# Supplementary Note: Stepwise Edits to a Minibinder Against 4-Amino-4-Deoxychorismate Lyase

The target was 4-amino-4-deoxychorismate lyase from unclassified *Dysgonomonas*, an enzyme that helps make the folate precursor para-aminobenzoate; the sequence shown may be one domain of it.

Target sequence: MNQPLFIETIKVKDGVFYNLPLHIARLKRTAIHFFGVAPSLELSQSMIPEALRIGIVKCRVTYSSQIISVEFEPYVFRHLSSLTLVEDNDIDYTYKAVNRSSLNSLYSRKEDGDDILIVKNGLVTDTSYANVVFENANGLYTPKSYLLGGIKRQFLLQNGIINELVINHEDIRLFSKVYLINAMIDLEDAICVSVSALRTL

Starting binder, 84 residues: MEFRGVRVGNKLRAYRPDPDHPGAHIPVYEREVDDPDELRDTDRRNDELFRRARRNGREATAAEFEALGIEPFDPRDYDRRDDR

Computed backbone of the complex, before any changes:
């Protein structure tokens, strides 16, 4: 019987791995939860193809009870202009599984928007590929009701840069902007939309 | 242009630097190749193509991509959802 597979996507910039301790910790939590054991992950600059040691690169680690593969790919920047609110009270993406069928099904409901913003039991969660951070005059707030504990989300919380808040879908109007964050996307990258660009079905 | 193909699983992808976003890249092609021997041979030819273009101080042309059976890649088709 095949074991489920999981992914860590690690930012590499100019040959340096970012937030590696957080990635290893999540890998261990996931592997221990599903398999009772966790593989060792050893990453070094020499593993990066020489042509990819300059610039921004994704390091994708695929694992189960063992490390299956470590792959490197140049980072592709993409703009985002809108988000479509979609509701799914049954969605579960607690662990970053290779199987994304539930997220892919929801993503297909974005209509003419660029991505979805998922509402579960009335509460704002994640997009298809990012945690979110809402901005108002008082500061930066991330939904307490996230689906996946993203590495950038953890980093920003640990450093006091953002705060958790229970955000229901009606609370969205109390903010001006929503930022997308993940292992590859920093707040400073300003991948964000105005709250006025959020769409309802 | 200092850019070459990257093999990810059974896919061959090529990228060039994004002039508008330092450090980021623009994908220029993707080809899925299931046969391991064909994948290796195509990967080698991609490397030769990009090495040759780089020596000549130019980008690879559309005709050069077509000769390798490579189609232009629409960046909108890139699945960024792996980034989470």
């Amino acid at each position: 019987m095949n074991q489920p597979l999981f992914i860590e996507t690690i930012k590499v910039k100019d040959g340096v791995f970012y937030n590696l301790p957080l990635h290893i910790a999540r890998l261990k939590r996931t592997a221990i939860h599903f398999f009772g054991v966790a593989p060792s992950l050893e990453l070094s600059q020499s593993m990066i193809p020489e042509a990819l040691r300059i610039g921004i690169v994704k390091c994708r680690v695929t694992y189960s009870s063992q490390i299956i593969s470590v792959e490197f790919e140049p980072y592709v920047f993409r703009h985002l202009s809108s988000l479509t609110l979609v509701e799914d009270n049954d969605i579960d993406y607690t662990y970053k599984a290779v199987n994304r069928s539930s997220l892919n099904s929801l993503y297909s409901r974005k209509e003419d928007g660029d991505d979805i913003l998922i509402v579960k039991n009335g509460l704002v969660t994640d997009t298809s590929y990012a945690n979110v951070v809402f901005e108002n005059a008082n500061g930066l707030y991330t939904p307490k009701s996230y689906l996946l504990g993203g590495i950038k989300r953890q980093f920003l919380l640990q450093n006091g840069i953002i705060n958790e808040l229970v955000i229901n879908h009606e609370d969205i109007r109390l903010f001006s902007k929503v930022y997308l964050i993940n292992a590859m996307i920093d707040l400073e990258d300003a991948i964000c939309v105005s709250v006025s660009a959020l769409r309802t079905l | 242009m200092e850019f070459r193909g990257v093999r990810v699983g059974n896919k061959l992808r090529a990228y060039r630097p994004d002039p508008d976003h330092p450090g980021a890249h623009i994908p220029v092609y993707e080809r899925e190749v299931d046969d391991p021997d064909e994948l290796r041979d195509t990967d080698r030819r991609n490397d030769e193509l990009f090495r040759r273009a780089r020596r000549n101080g130019r980008e690879a042309t559309a005709a050069e991509f077509e000769a390798l059976g490579i189609e232009p890649f629409d960046p909108r088709d890139y699945d960024r959802r792996d980034d989470r």

The site considered here is chemically mixed. Target strands supply the acidic residues Glu71 and Glu73, the basic residues Lys58 and Arg60, and Pro74. Neighbouring loops and helices add Leu52, Tyr75, Phe77, Tyr93, Tyr129 and the basic residues Arg78, Lys96 and Arg100. A binder therefore meets greasy patches and charges of both signs within a small area.

All structures and outcomes below were computed, not measured in a laboratory, and whether any of these designs truly binds is unknown. Each candidate was made from the best design so far and compared with it.

## 1. His21Val + Asp83Ile

This candidate paired two edits in binder loops, His21Val and Asp83Ile. It scored below the starting design, which remained the best design so far. Both edits replaced a polar side chain with a greasy one. Neither the starting design nor the candidate could be placed on the target with confidence, so there were no dependable contacts at either position, and the result has no structural explanation.

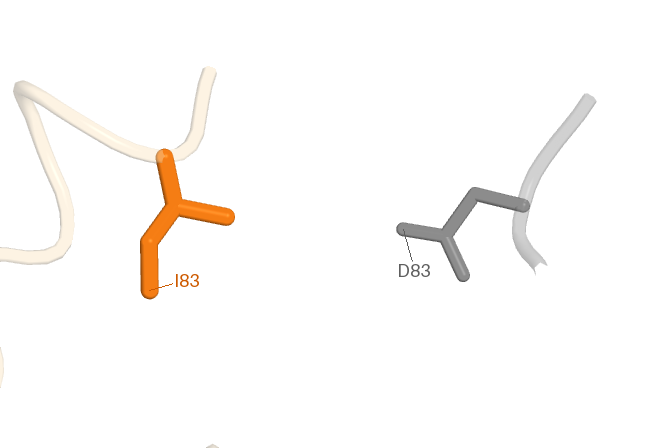
Close-up of Asp83Ile, with the old side chain in gray and the new one in orange; no target residue (blue) is close enough to be drawn. In every panel, a dashed line is a polar contact in that particular model; some don't hold up in repeat predictions, and the text doesn't count them.

## 2. Asp82Ala

The single edit Asp82Ala removed a negative charge from the loop near the binder's C-terminus. The candidate was predicted to bind more weakly than the starting design, and the edit was dropped. Again, neither version had a reliable modelled position. An acid could in principle pair with the basic residues of the target, but no such contact could be seen here, so the cause stays open.

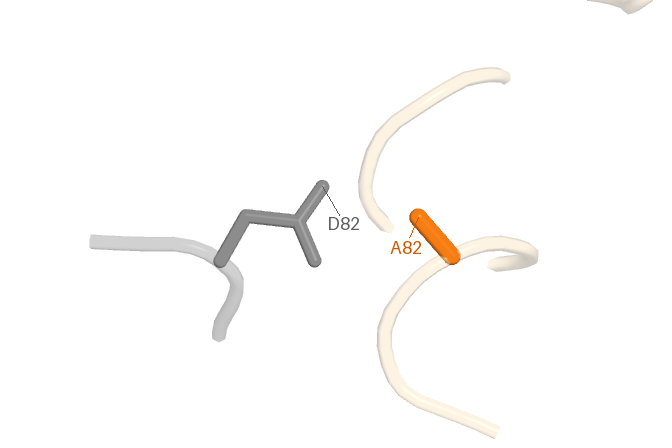
Close-up of Asp82Ala; no target residue is close enough to be drawn.

## 3. Arg4Met

In the binder's first strand, Arg4Met exchanged a long, positively charged side chain for a long, greasy one. The edit was predicted to strengthen binding, and it was carried forward as the new best design. Arg4 had no trustworthy contacts, because the starting design lacked a dependable pose. Met4 was modelled against Leu52 and Pro74 of the target. Both are nonpolar, so an uncharged, flexible side chain probably suits them better than arginine.

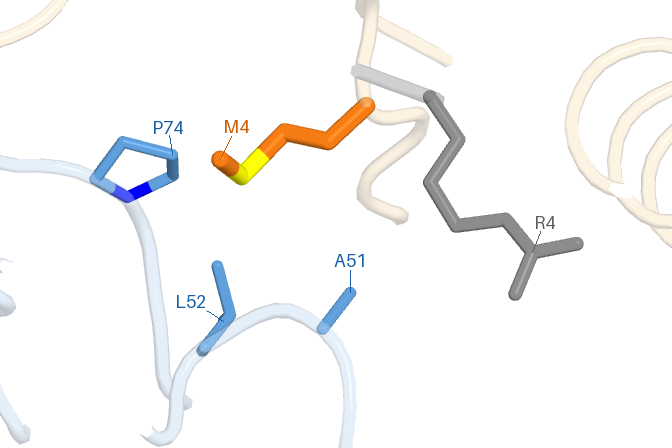
Close-up of Arg4Met, with target residues Ala51, Leu52 and Pro74.

## 4. His25Trp + Arg81Gln

One edit here lay in the third strand, His25Trp, and the other in the C-terminal loop, Arg81Gln. Together they were predicted to be harmless: the candidate scored about level with the best design so far, which was kept. His25 had rested on Pro74 and shared a backbone hydrogen bond with Tyr75. Trp25 kept both contacts, reached Ile54 as well, and hydrogen-bonded to the backbone of Ile56. Arg81 had leaned on Tyr129 while sitting near the like-charged Arg100; Gln81 made only slight contact with Arg78, Arg100 and Asn104. Elsewhere, the binder's Gly9 lost its backbone hydrogen bond to Glu71. Gains and losses may have cancelled out.

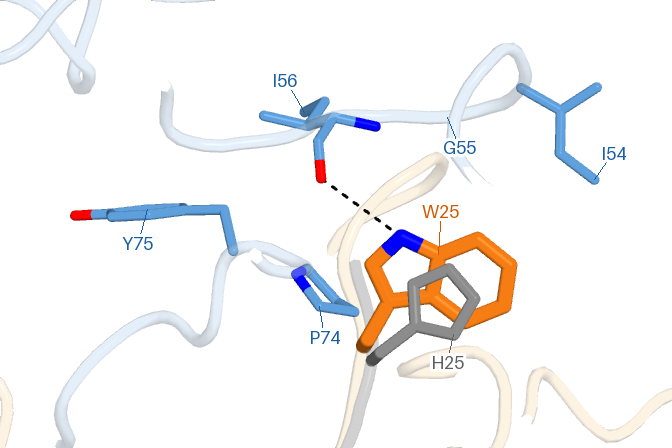
Close-up of His25Trp, with target residues Ile54, Gly55, Ile56, Pro74 and Tyr75.

## 5. Val6Met + Pro22Arg

Val6Met enlarged a greasy side chain in the first strand, while Pro22Arg put a positive charge into a loop. The modelled interface deteriorated, and the best design so far stood. Val6 had nestled against Leu52 and Pro74, whereas Pro22 had only grazed Ile56. In the candidate the confident placement was gone, and the contacts of both residues went with it. Charge beside the nonpolar Ile56 is one plausible problem, but the two edits were never separated, so neither can be blamed.

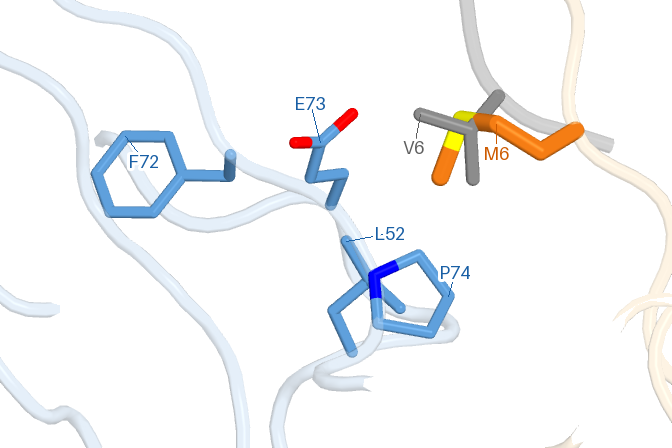
Close-up of Val6Met, with target residues Leu52, Phe72, Glu73 and Pro74.

## 6. Pro27Asp + Asp82Lys

This candidate joined Pro27Asp, in the third strand, to Asp82Lys, in the C-terminal loop. It scored far below the best design so far and was discarded. Pro27 had covered Val76, a greasy target residue, and Asp82 had lightly touched Lys58 and Arg60. No reliable pose remained after the edits. Both changes look unfavorable on simple grounds, since one offers a charge to a nonpolar residue and the other sets lysine near two basic ones. How much each contributed cannot be told.

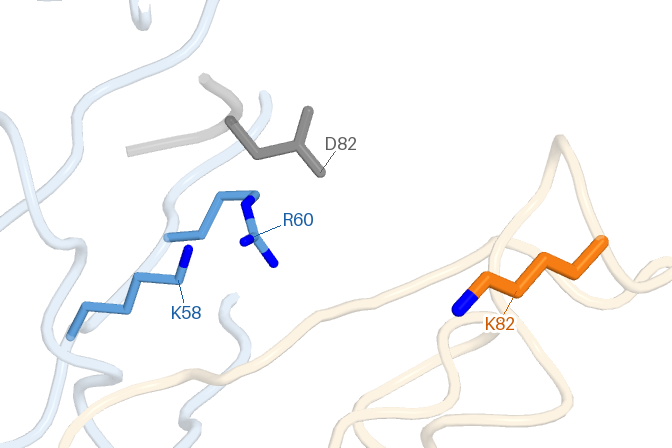
Close-up of Asp82Lys, laid onto the earlier design's pose, with target residues Lys58 and Arg60.

## 7. Val8Tyr + Tyr15Ile

Two neighbouring strands were edited at once, with Val8Tyr in the first and Tyr15Ile in the second. The pair was predicted to be very harmful, so the best design so far was retained. Before the change, Val8 lay against Glu73, and Tyr15 lay across Pro74 and Val76. Afterwards the binder had no dependable position. Tyr15 offers a broad aromatic face that isoleucine lacks, which may matter, although the bulkier residue at position 8 could equally have done the damage.

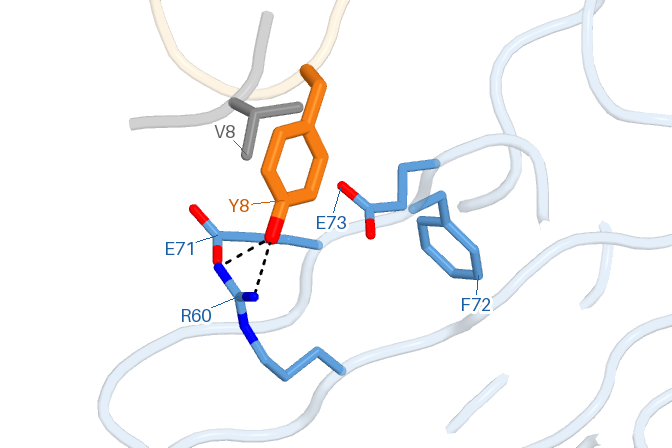
Close-up of Val8Tyr, with target residues Arg60, Glu71, Phe72 and Glu73.

## 8. Arg81Tyr

Arg81Tyr replaced a positive charge in the C-terminal loop with an aromatic ring. The outcome was essentially unchanged, and the best design so far stayed in place. Arg81 had touched Tyr129 but also sat close to Arg100, which carries the same charge. Tyr81 held no lasting contact with the target. Losing a contact without a penalty suggests that, in this design, arginine's attraction to Tyr129 was roughly offset by its repulsion from Arg100.

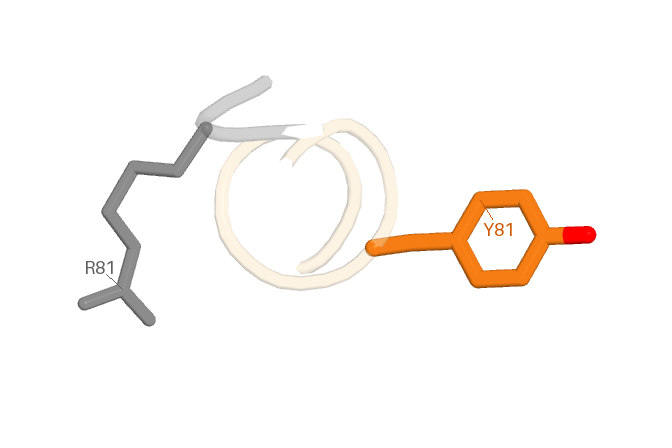
Close-up of Arg81Tyr; no target residue is close enough to be drawn.

## 9. Tyr15Val

Here the second-strand tyrosine was edited alone, as Tyr15Val. The candidate was predicted to bind much more weakly, and the edit was rejected. Tyr15 had covered the target's Pro74 and Val76; with valine in its place, no confident pose survived. Because this was the only edit, the loss can be assigned to it. Valine is also greasy, so the likely shortfall is size and aromatic surface rather than polarity alone.

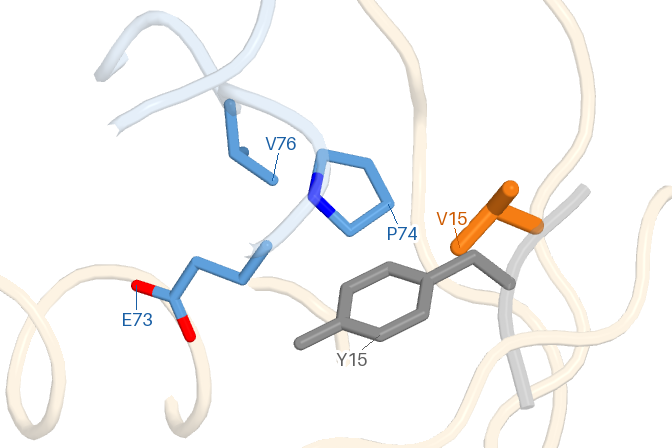
Close-up of Tyr15Val, with target residues Glu73, Pro74 and Val76.

## 10. Ala24Leu

Ala24Leu enlarged a small greasy side chain in the loop just before the third strand. It was predicted to be strongly harmful, leaving the best design so far unchanged. Ala24 had sat against Tyr75 of the target, and the leucine version could not be placed reliably. Both residues are nonpolar, so the extra bulk is the probable difficulty.

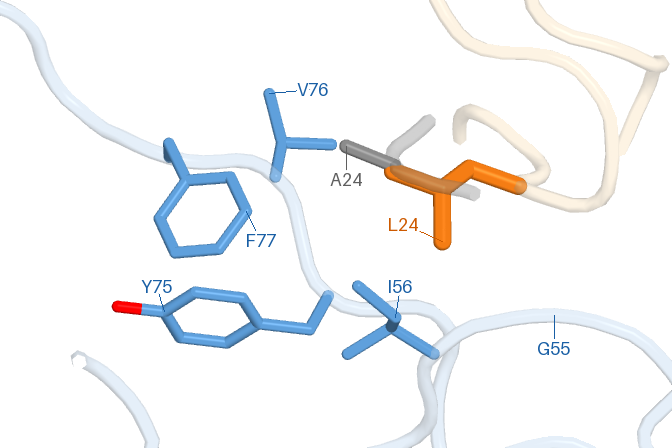
Close-up of Ala24Leu, with target residues Gly55, Ile56, Tyr75, Val76 and Phe77.

## 11. Arg80Glu + Arg84Tyr

Both edits in this candidate removed a positive charge from the C-terminal loop: Arg80Glu and Arg84Tyr. The modelled interface improved, and the pair became part of the new best design. Arg80 had merely brushed Tyr129, whereas Glu80 formed a salt bridge with Lys58, despite lying near the like-charged Glu73. Arg84 had been close to Arg100. Tyr84 instead settled among Tyr93, Leu103, Asp126, Ser128, Tyr129, Ala130 and Leu148, with a hydrogen bond to Asp126 and a backbone hydrogen bond shared with Tyr129. Swapping repulsion for attraction and aromatic contact probably helped, but the edits came together and their shares are unknown.

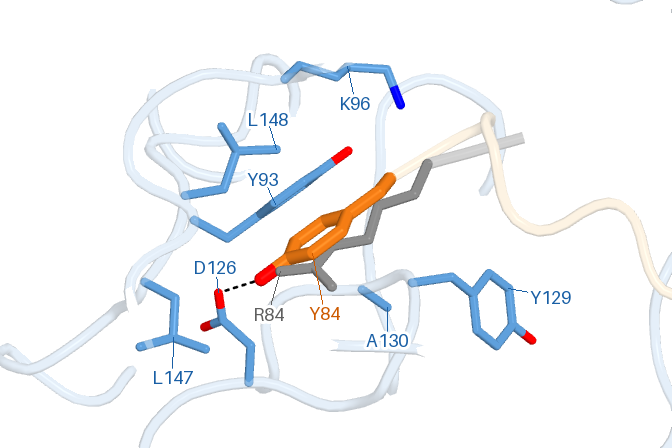
Close-up of Arg84Tyr, with target residues Tyr93, Lys96, Asp126, Tyr129, Ala130, Leu147 and Leu148.

## 12. Val8Ser + Tyr84Arg

Val8Ser made a first-strand position smaller and polar, and Tyr84Arg restored the arginine first present at the C-terminus. This candidate scored far below the best design so far and went no further. Val8 had lain against Glu73, and Tyr84 had held its wide set of contacts around Tyr129 and Asp126. None could be relied on after the edits, as the confident pose was lost. Giving up an aromatic residue for a charge near Arg100 may have been costly, though Val8Ser could have contributed.

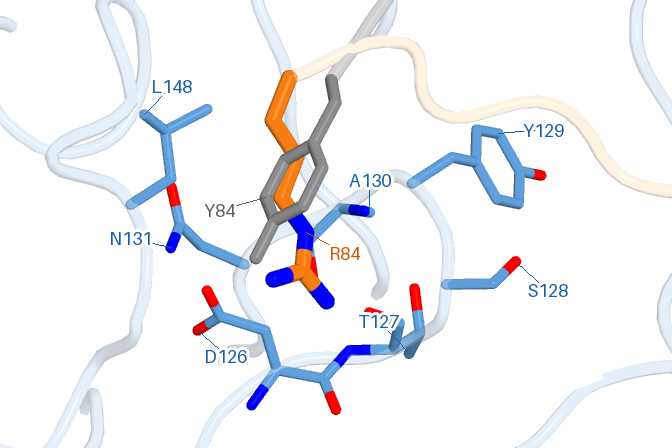
Close-up of Tyr84Arg, laid onto the earlier design's pose, with target residues Asp126, Thr127, Ser128, Tyr129, Ala130, Asn131 and Leu148.

## 13. Ala60Pro + Glu71Val

Ala60Pro and Glu71Val both fell in binder loops away from the modelled contact surface. The candidate scored far above the best design so far and replaced it. Neither position had a steady contact with the target before or after the change. Proline does restrict a backbone, and valine removes a charge, but the contacts do not explain the gain or show which edit mattered.

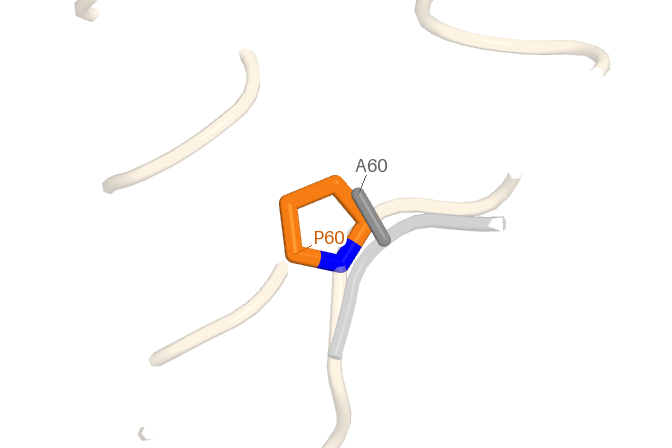
Close-up of Ala60Pro; no target residue is close enough to be drawn.

## 14. Asp83His

Asp83His replaced an acid in the C-terminal loop with a larger, ring-bearing side chain. It was predicted to weaken binding, and aspartate was kept. Asp83 had hydrogen-bonded to Tyr75 and Asn182 and touched Tyr129 and Met184. His83 preserved all of these and added Thr9. The contact list therefore does not account for the decline; loss of the negative charge, at a site with several basic residues, is one possibility.

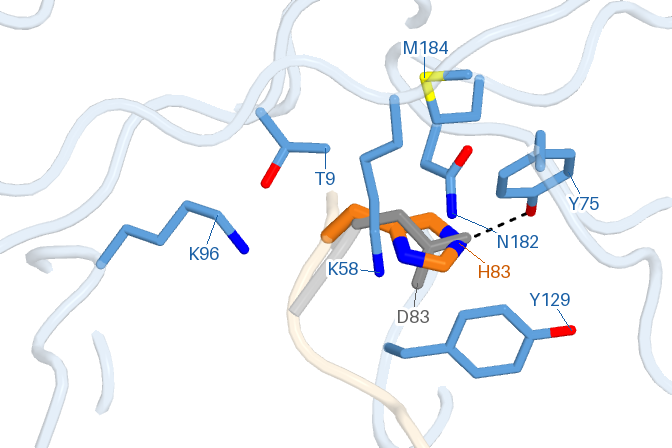
Close-up of Asp83His, with target residues Thr9, Lys58, Tyr75, Lys96, Tyr129, Asn182 and Met184.

## 15. His21Ile + His25Met

Two histidines gave way to greasy residues, through His21Ile in a loop and His25Met in the third strand. Predicted binding weakened greatly, so neither edit was adopted. Ile21 still rested on Phe77, as His21 had. Met25 stayed against Pro74 but lost the backbone hydrogen bond with Tyr75, and the binder's Tyr78 lost its hydrogen bond to Glu73. These missing polar links may explain part of the drop, without showing which edit caused it.

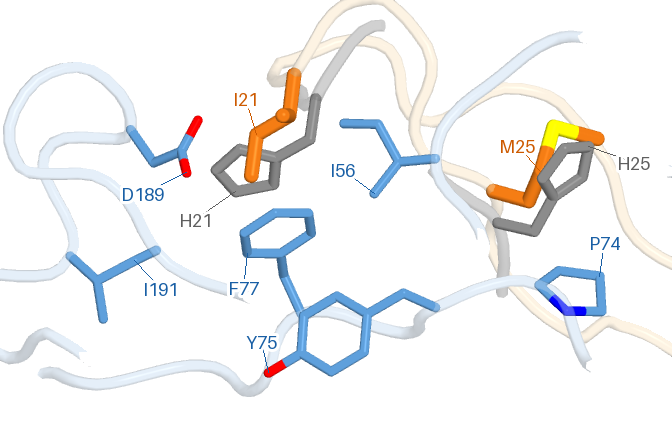
Close-up of His25Met and His21Ile, with target residues Ile56, Pro74, Tyr75, Phe77, Asp189 and Ile191.

## 16. Asp82Gly

Asp82Gly stripped the side chain from a C-terminal loop position. The edit was predicted to be harmful, and the best design so far was left as it was. Asp82 had formed salt bridges with Lys58 and Arg60. Gly82 kept the backbone hydrogen bonds to Thr9 and Lys96 but had no side chain to pair with the two bases. Nearby, Asp83 gained a salt bridge with Lys58, while Arg81 lost its contacts with Arg78 and Tyr129. The missing acid is the likeliest cause.

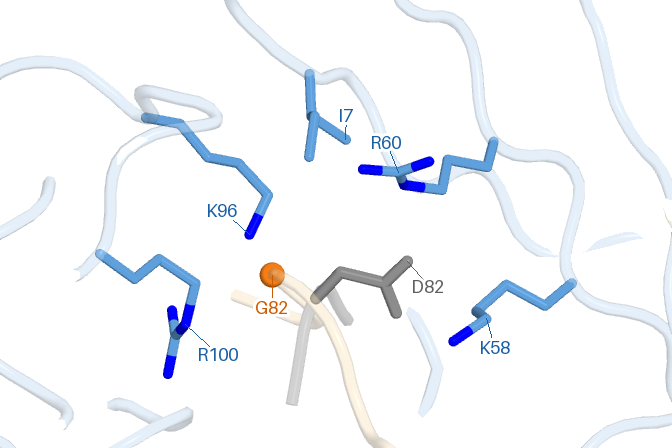
Close-up of Asp82Gly, with target residues Ile7, Lys58, Arg60, Lys96 and Arg100.

## Final design and what this target wants

The best design overall was the one from the thirteenth candidate, carrying Arg4Met, Arg80Glu, Arg84Tyr, Ala60Pro and Glu71Val. It scored far above the starting design, and its modelled pose was confident.

Final binder sequence: MEFMGVRVGNKLRAYRPDPDHPGAHIPVYEREVDDPDELRDTDRRNDELFRRARRNGREPTAAEFEALGIVPFDPRDYDERDDY

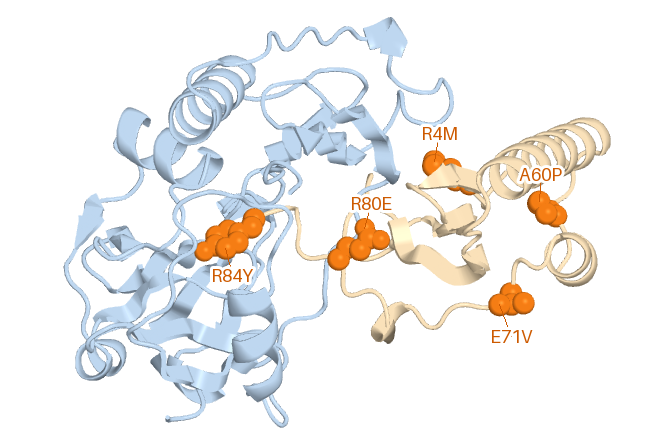
The whole final complex, with the target in pale blue, the binder in pale orange and the side chains that differ from the start as orange spheres.

The predictions favor a greasy strand surface facing Leu52 and Pro74 of the target, supplied by Met4 and Val6. Tyr15 is the clearest strand requirement: valine alone was strongly unfavorable there, and isoleucine fared no better in a pair. Position 24 favors a small residue, as leucine was poorly tolerated. At position 25, the backbone link to Tyr75 seems worth keeping; tryptophan retained it at no net cost in its pair, while the methionine pair lost it and scored much lower.

The C-terminal loop favors acids facing the target's bases. Asp82 pairs with Lys58 and Arg60, and alanine, glycine and, within a pair, lysine all scored lower. Asp83 is also preferred, though its contacts do not fully show why. Glu80 and Tyr84 arrived together, so their separate worth is uncertain, but an acid near Lys58 and an aromatic residue near Tyr129 and Asp126 fit the site. Position 81 is more forgiving: in an earlier design, tyrosine was neutral there, as was glutamine within a pair.

What the predictions advise against is charge beside nonpolar target residues, added positive charge near Lys58, Arg60 or Arg100, and extra bulk at position 24. Ala60Pro and Glu71Val add a caution: edits without target contacts can coincide with a large predicted gain, so the interface alone does not tell the whole story.